User: A tryptophan near the end of the target chain marks one edge of this site, on a nuclease from Caulobacteraceae (possibly one domain of it).

The target is: MVGALALMSFAGAAHAQSVCQGSAPSVGVEIHGPVLQVLDSERLCVALGATPDQWVEVRLAPEPLQKTSAYPANRGSLMAVAFAQNITCKIVGAEGGLPVATCKVDDQSVRALTRQPAAYTAGQAWR

The starting minibinder, of 83 residues, is: MSKVIKAAKKKLEEMEEIAKEKGKKSKIRVIYFRRLVKMFERNEEKFSDKIKKKILKFILDNFKDDPDLKEAIKELIEYLERN

Predicted starting complex, target first:
Amino acid sequence: MVGALALMSFAGAAHAQSVCQGSAPSVGVEIHGPVLQVLDSERLCVALGATPDQWVEVRLAPEPLQKTSAYPANRGSLMAVAFAQNITCKIVGAEGGLPVATCKVDDQSVRALTRQPAAYTAGQAWR
Amino acid sequence: MSKVIKAAKKKLEEMEEIAKEKGKKSKIRVIYFRRLVKMFERNEEKFSDKIKKKILKFILDNFKDDPDLKEAIKELIEYLERN
């Protein structure tokens, strides 16, 4: 029994672990910090402070007026726009236990930037 | 200047020199490594060197699709752990 738990912990931790351990901020709060991790096409880990319990995972809010783009917004596009950049996010809701946010890099919408050709091209380096 | 930032800048200079002789993919790799160095510089007071090393290890998981960049980060981590 005891040995089996150790093996399960190893397998699970390798795949799903976010580096963010921080609590979700309230709706209306604005957070700032560098992006330390891009988990997929919509999820970011933002470092508000010095330690992992101050690093907050957010999900990007959908943009309902945006229907289609010639360039898909995938994890690579989000890496190209946001990885290691200082980001500002306003919390607008919650979904599945994650804060949902609208985010900007250099005062430009992250969602808008990820739809641009430059983000798609640069994002091809990531999978 | 922190020890991590100094080591990272030295590694960046090496990568930039190699990229002059290589194609576009090598230059994109340099761009992302430079972002990492600049992130540490802009946030130097926020992260201790111990935390910077932890961040490097975490970021390594984000580089699944670029083995050369992954190796460059790994080499930096190994250098820092020895010194």

How do they meet?

Model: Mainly through the binder's second and third helices and adjoining loops, which cover target Trp126, Met79 and Phe83 and a second hydrophobic patch around Pro34, Leu36 and Trp55. Structures and outcomes are computed rather than measured, with each mutation's effect inferred from how a prediction model scores the interface.

User: What happens with Asn43Gln, Phe63Ile and Leu69Ile in the binder?

Model: Asn43 rests on target Pro34, loop residue Phe63 on Met79, Phe83 and Trp126, and Leu69 grazes Trp126. The trial scores below the start. Gln43 adds a hydrogen bond to target Asn86 and Ile69 meets Trp126, but Ile63 only brushes Phe83. Losing the broad ring probably outweighs those gains.

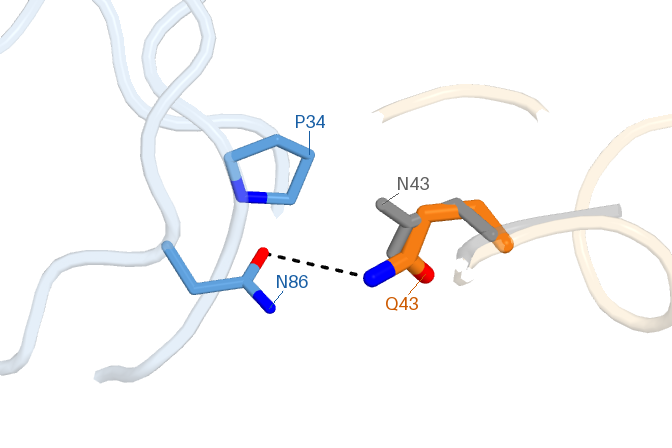
Asn43Gln is shown by target Pro34 and Asn86, with the old side chain gray, the new orange and target residues blue. Only one of the repeated predictions is pictured each time, with dashes for its possible hydrogen bonds; the text counts only contacts that most of the models share.

User: And Tyr32Phe, Phe58Leu and Ile59Ala?

Model: Tyr32, in helix 2, hydrogen-bonds to target Trp126 and the Ala122 backbone. In helix 3, Phe58 touches target Val19 and Trp55, and Ile59 touches Phe83. This set is superior by the score and becomes the working design. Phe32 nestles among target Met79, Ala80, Phe83 and Trp126, Leu58 meets Val19 and Gln37, and Ala59 skims Phe83. Shedding the hydroxyl may suit that nonpolar patch, though no mutation is tested alone.

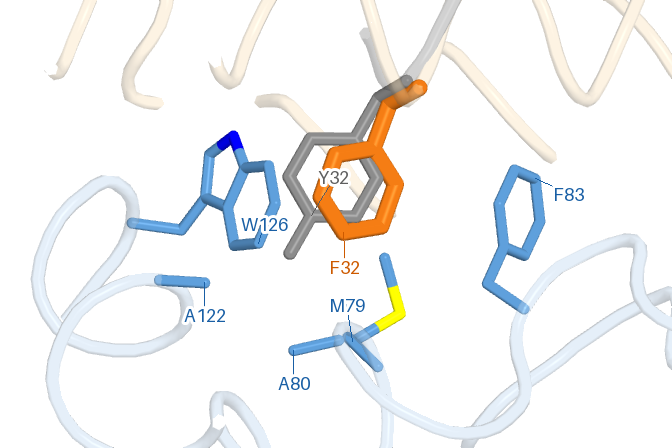
Tyr32Phe is shown among target Met79, Ala80, Phe83, Ala122 and Trp126.

User: What about Ile28Leu, Met39Tyr and Asn62Gln?

Model: Ile28 lies against target Ala122 and Trp126, Met39 spans Pro34, Leu36 and Ala84, and Asn62 hydrogen-bonds to Arg75. The variant scores far below the working design. Leu28 keeps both contacts, Tyr39 loses target Ala84, and Gln62 bonds instead to the backbone of target Leu36 and Val38. A rigid ring may fit poorly where methionine can bend.

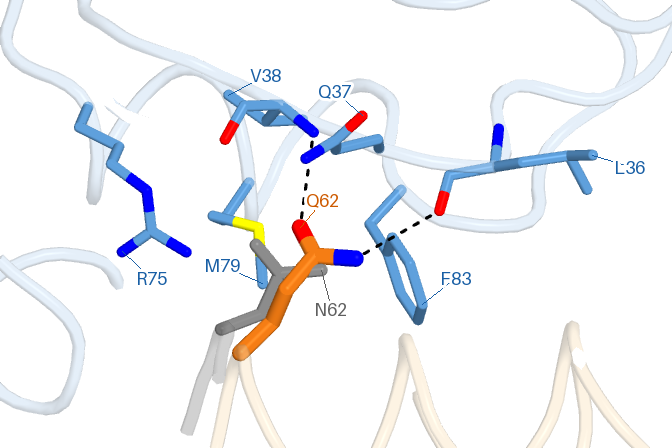
Asn62Gln is shown with target Leu36, Gln37, Val38 and Arg75.

User: How do Phe47Trp and Asp65Glu fare?

Model: Both sit in binder loops, where Phe47 touches target Ala50 and Asp65 has no lasting partner. The pair scores above the working design and is carried forward. Trp47 reaches target Pro34 and Leu36 as well as Ala50, while Glu65 only grazes Ala125. The larger ring's wider coverage is the likelier cause.

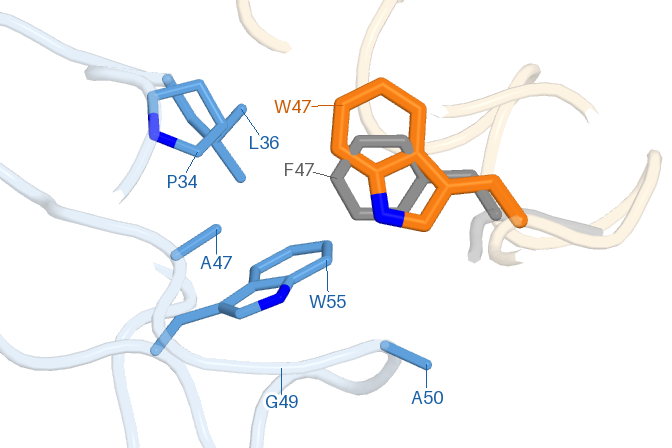
Phe47Trp is shown beside target Pro34, Leu36 and Ala50.

User: What do Phe32Ile and Phe63Arg do?

Model: Both binder rings contact target Met79, Phe83 and Trp126, and Phe32 also meets Ala80. By the score, the result is inferior. Ile32 retains only Phe83 and Trp126, and Arg63 finds no stable contact. A charged side chain seems a poor cover for this greasy surface.

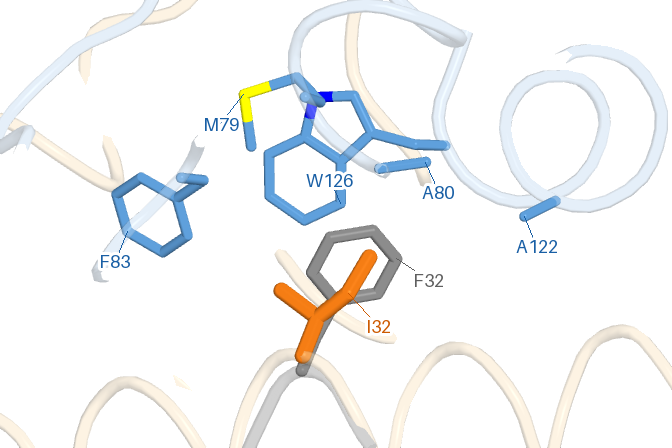
Phe32Ile is shown with target Met79, Ala80, Phe83 and Trp126.

User: And Ala59Ser with Asp66Glu?

Model: Ala59 skims target Phe83, and loop residue Asp66 leans on Trp126. The score is essentially unchanged, so neither is kept. Ser59 and Glu66 repeat those contacts, which may explain the tolerance.

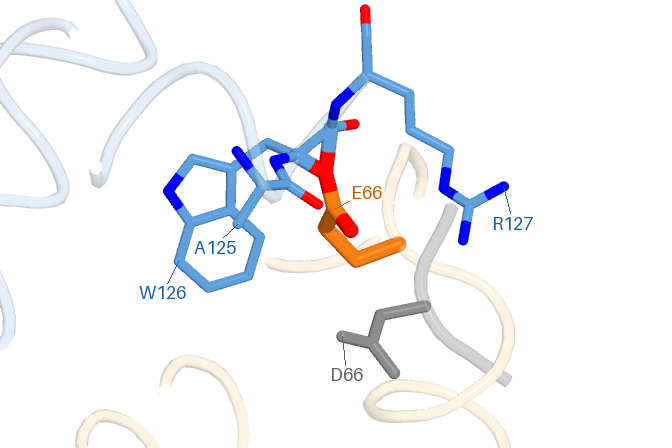
Asp66Glu is shown near target Ala125, Trp126 and Arg127.

User: What comes of Met39Phe, Arg42Ser and Lys54Trp?

Model: Met39 bridges target Pro34, Leu36 and Ala84, Arg42 hydrogen-bonds to the Ala84 backbone, and Lys54 lies along Pro52 and Trp55. This trial is far inferior by the score. Phe39 keeps only target Pro34, Ser42 falls out of contact, and Trp54 moves to Val19. With three attachments disturbed together, the blame cannot be divided.

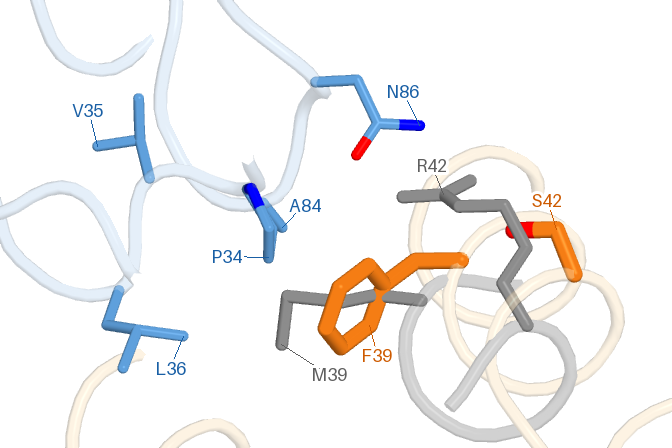
Met39Phe and Arg42Ser are shown with target Pro34, Leu36 and Ala84.

User: How about Arg35Phe and Asn62Ala?

Model: Arg35, in helix 2, hydrogen-bonds to the backbone of target Ala80 and Phe83, and Asn62 to target Arg75. The pair scores far below the working design. No reliable placement of the binder emerges, so new contacts cannot be read. Neither replacement side chain can hydrogen-bond, but the cause remains uncertain.

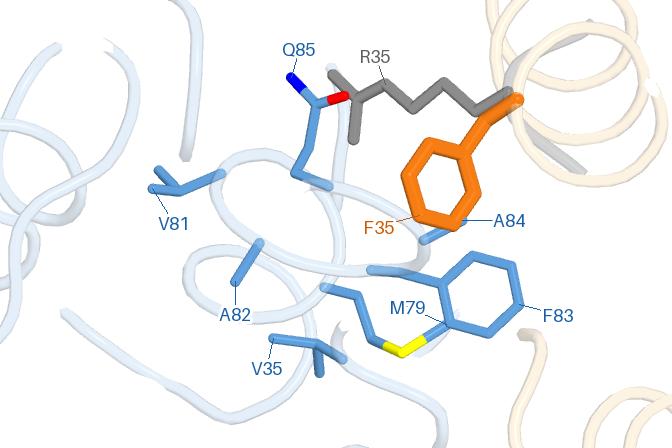
Arg35Phe is laid onto the earlier design's pose near target Met79, Phe83 and Gln85.

User: And Arg35Met with Arg42His?

Model: Both binder arginines bond to the target backbone, Arg35 at Ala80 and Phe83, and Arg42 at Ala84. Replacing them puts the score far below the working design's. Met35 retains only contact with target Gln85, and His42 has no steady partner. A nonpolar residue at binder position 35 may leave polar backbone groups covered but unsatisfied.

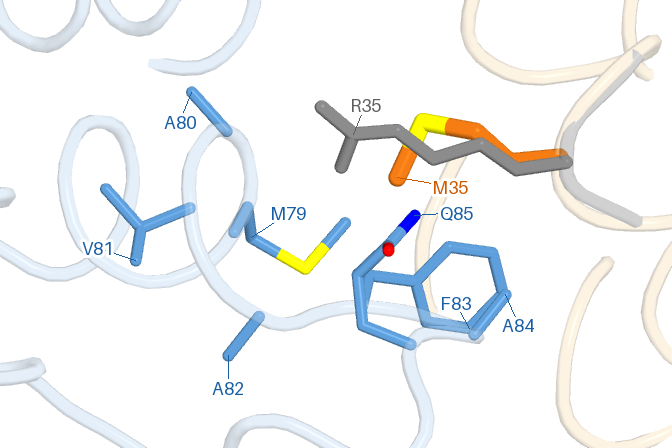
Arg35Met is shown with target Ala80, Phe83 and Gln85.

User: What about Lys24Arg and Arg29Val?

Model: In helix 2, Lys24 touches target Thr121, while Arg29 makes no persistent contact. The variant scores about level with the working design, which stays. Arg24 still meets Thr121 and Val29 remains unengaged, suggesting that these positions are peripheral.

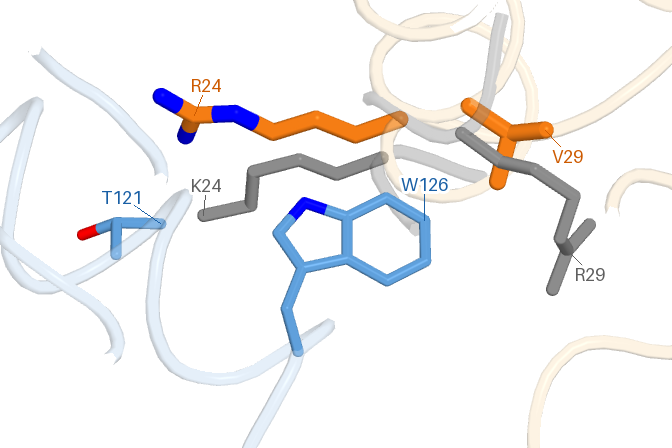
Lys24Arg and Arg29Val are shown with target Thr121 and Trp126.

User: How do Phe32His and Arg42Glu compare?

Model: Phe32 covers target Met79, Ala80, Phe83 and Trp126, and Arg42 bonds to the Ala84 backbone. The score hardly moves, and neither is adopted. His32 keeps just Met79, but Glu42 hydrogen-bonds to target Asn86, and binder Ala19, Lys27 and Val30 gather on Trp126. These new contacts may offset the losses.

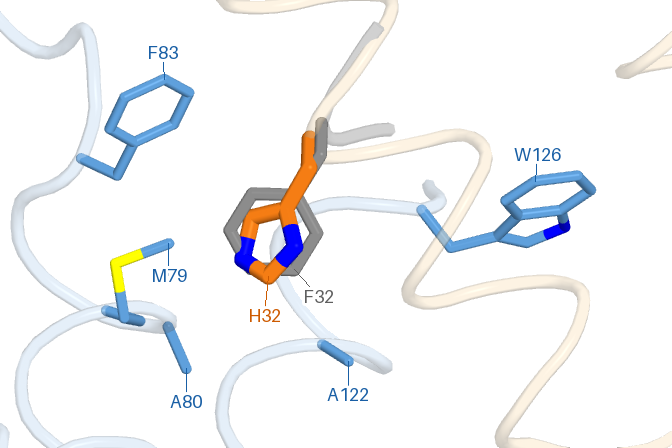
Phe32His is shown among target Met79, Ala80, Phe83 and Trp126.

User: What happens with Leu58Ile and Asn62Ser?

Model: In helix 3, Leu58 touches target Val19, while Asn62 bonds to Arg75 and rests on Met79. This pair scores above the working design, and both mutations join it. Ile58 contacts target Val19 and Gln37, whereas Ser62 only brushes Arg75 and Met79. Hydrogen bonds are lost, so the contacts do not readily explain the gain.

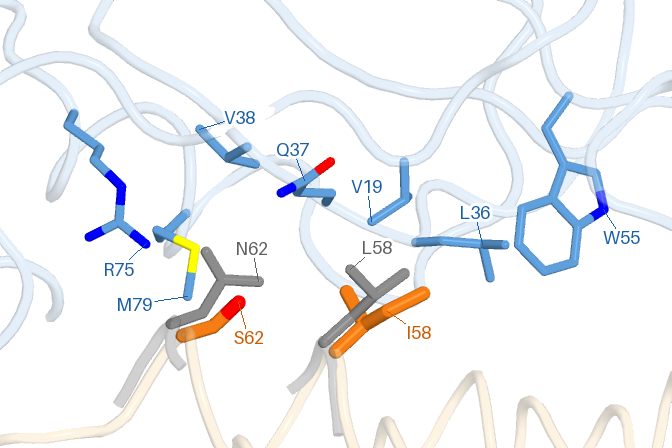
Asn62Ser and Leu58Ile are shown with target Val19, Gln37, Arg75 and Met79.

User: And Ile55Trp with Ile58Met?

Model: Binder Ile55 sits against target Leu36 and Trp55, and Ile58 against Val19 and Gln37. By the score, the variant is far inferior. The new tryptophan adds target Phe83, and Met58 trades Gln37 for target Trp55. Elsewhere, binder Leu36, Lys46 and Trp47 lose target Phe83, Ala50 and Pro34, respectively. The extra bulk plausibly pushes neighbors off their partners.

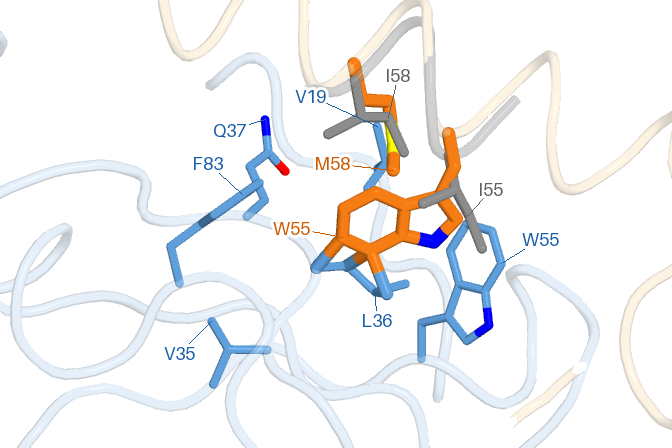
Ile55Trp and Ile58Met are shown with target Val19, Leu36, Trp55 and Phe83.

User: What do Lys54Arg and Phe63Asn do?

Model: Lys54 lies along target Pro52 and Trp55, and Phe63 covers Met79, Phe83 and Trp126. The trial scores below the working design. Arg54 merely grazes target Gln21 and Pro52, Asn63 hydrogen-bonds to Trp126, and binder Phe32 slips off Met79 and Phe83. A polar bond apparently cannot replace the lost packing.

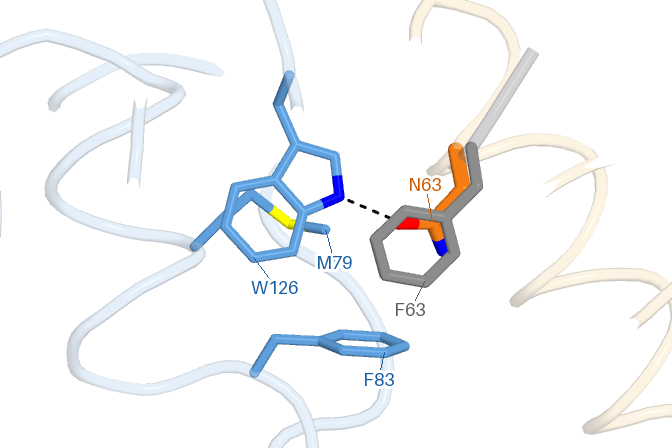
Phe63Asn is shown beside target Met79, Phe83 and Trp126.

User: How about Phe32Ile with Phe63Gln?

Model: The two binder rings share target Met79, Phe83 and Trp126. Their replacement is inferior by the score. Ile32 and Gln63 each touch only Trp126, so reduced cover of Met79 and Phe83 is the likely cost.

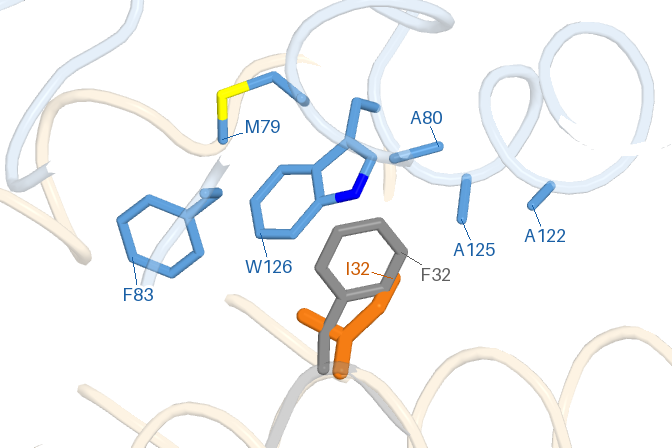
Phe32Ile is shown near target Met79, Phe83, Ala125 and Trp126.

User: What comes of Arg35Tyr, Met39Ile and Lys46Val?

Model: Along helix 2, Arg35 now bonds to the backbone of target Met79 and Ala80, Met39 spans Pro34, Leu36 and Ala84, and Lys46 touches Gly49 and Ala50. The set scores far below the working design. The binder shifts, Tyr35 lacks the backbone bonds, Ile39 loses target Leu36, and Val46 loses Gly49. These side chains may jointly unseat the helix.

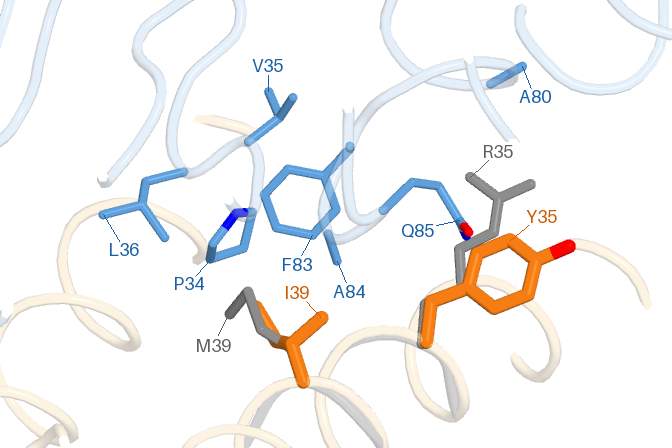
Arg35Tyr and Met39Ile are shown with target Pro34, Leu36, Ala80 and Gln85.

User: And Arg35Asn with Leu69Met?

Model: Arg35 bonds to the backbone of target Met79 and Ala80, and Leu69, in helix 4, rests on Trp126. The score is about the same, so the working design stands. Asn35 only skims target Phe83, Ala84 and Gln85, and Met69 grazes Trp126. The arginine's bonds thus appear dispensable here, perhaps because a small polar residue leaves that backbone accessible to water.

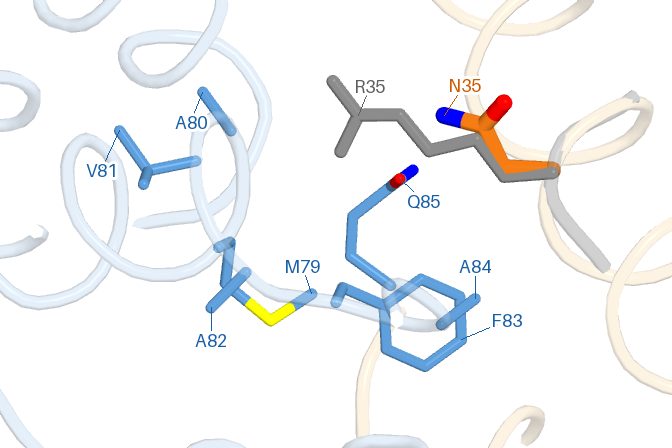
Arg35Asn is shown with target Met79, Ala80, Phe83 and Gln85.

User: Which design is best overall, and what does this target want?

Model: The best carries Tyr32Phe, Phe47Trp, Phe58Ile, Ile59Ala, Asn62Ser and Asp65Glu. It scores far above the start, with a confidently predicted interface.

Its sequence is: MSKVIKAAKKKLEEMEEIAKEKGKKSKIRVIFFRRLVKMFERNEEKWSDKIKKKILKIALDSFKEDPDLKEAIKELIEYLERN

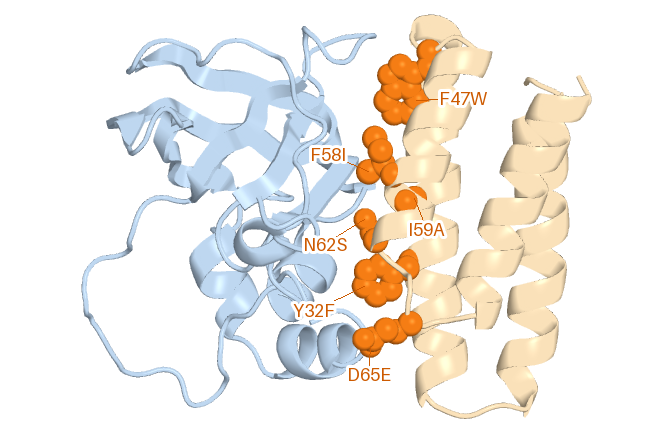
The whole complex is shown with the target pale blue, the binder pale orange and side chains that differ from the start as orange spheres.

The predictions favor phenylalanines at binder positions 32 and 63 over target Met79, Phe83 and Trp126, although histidine at 32 is tolerated alongside Glu42. Around target Pro34 and Leu36, they favor the binder's flexible Met39, broad Trp47 and compact Ile55, with Ile58 against target Val19 and Lys54 along target Pro52 and Trp55. Binder position 35 faces target backbone and seems to suit a polar side chain, arginine or asparagine, while 59 and 62 can be small.

They disfavor variants that remove the ring at binder position 63, put rings or isoleucine at 39, enlarge 55, or place aromatic or nonpolar residues at 35. Every trial combines mutations, so these preferences remain inferences, but well-fitted hydrophobic cover appears to matter more than added hydrogen bonds.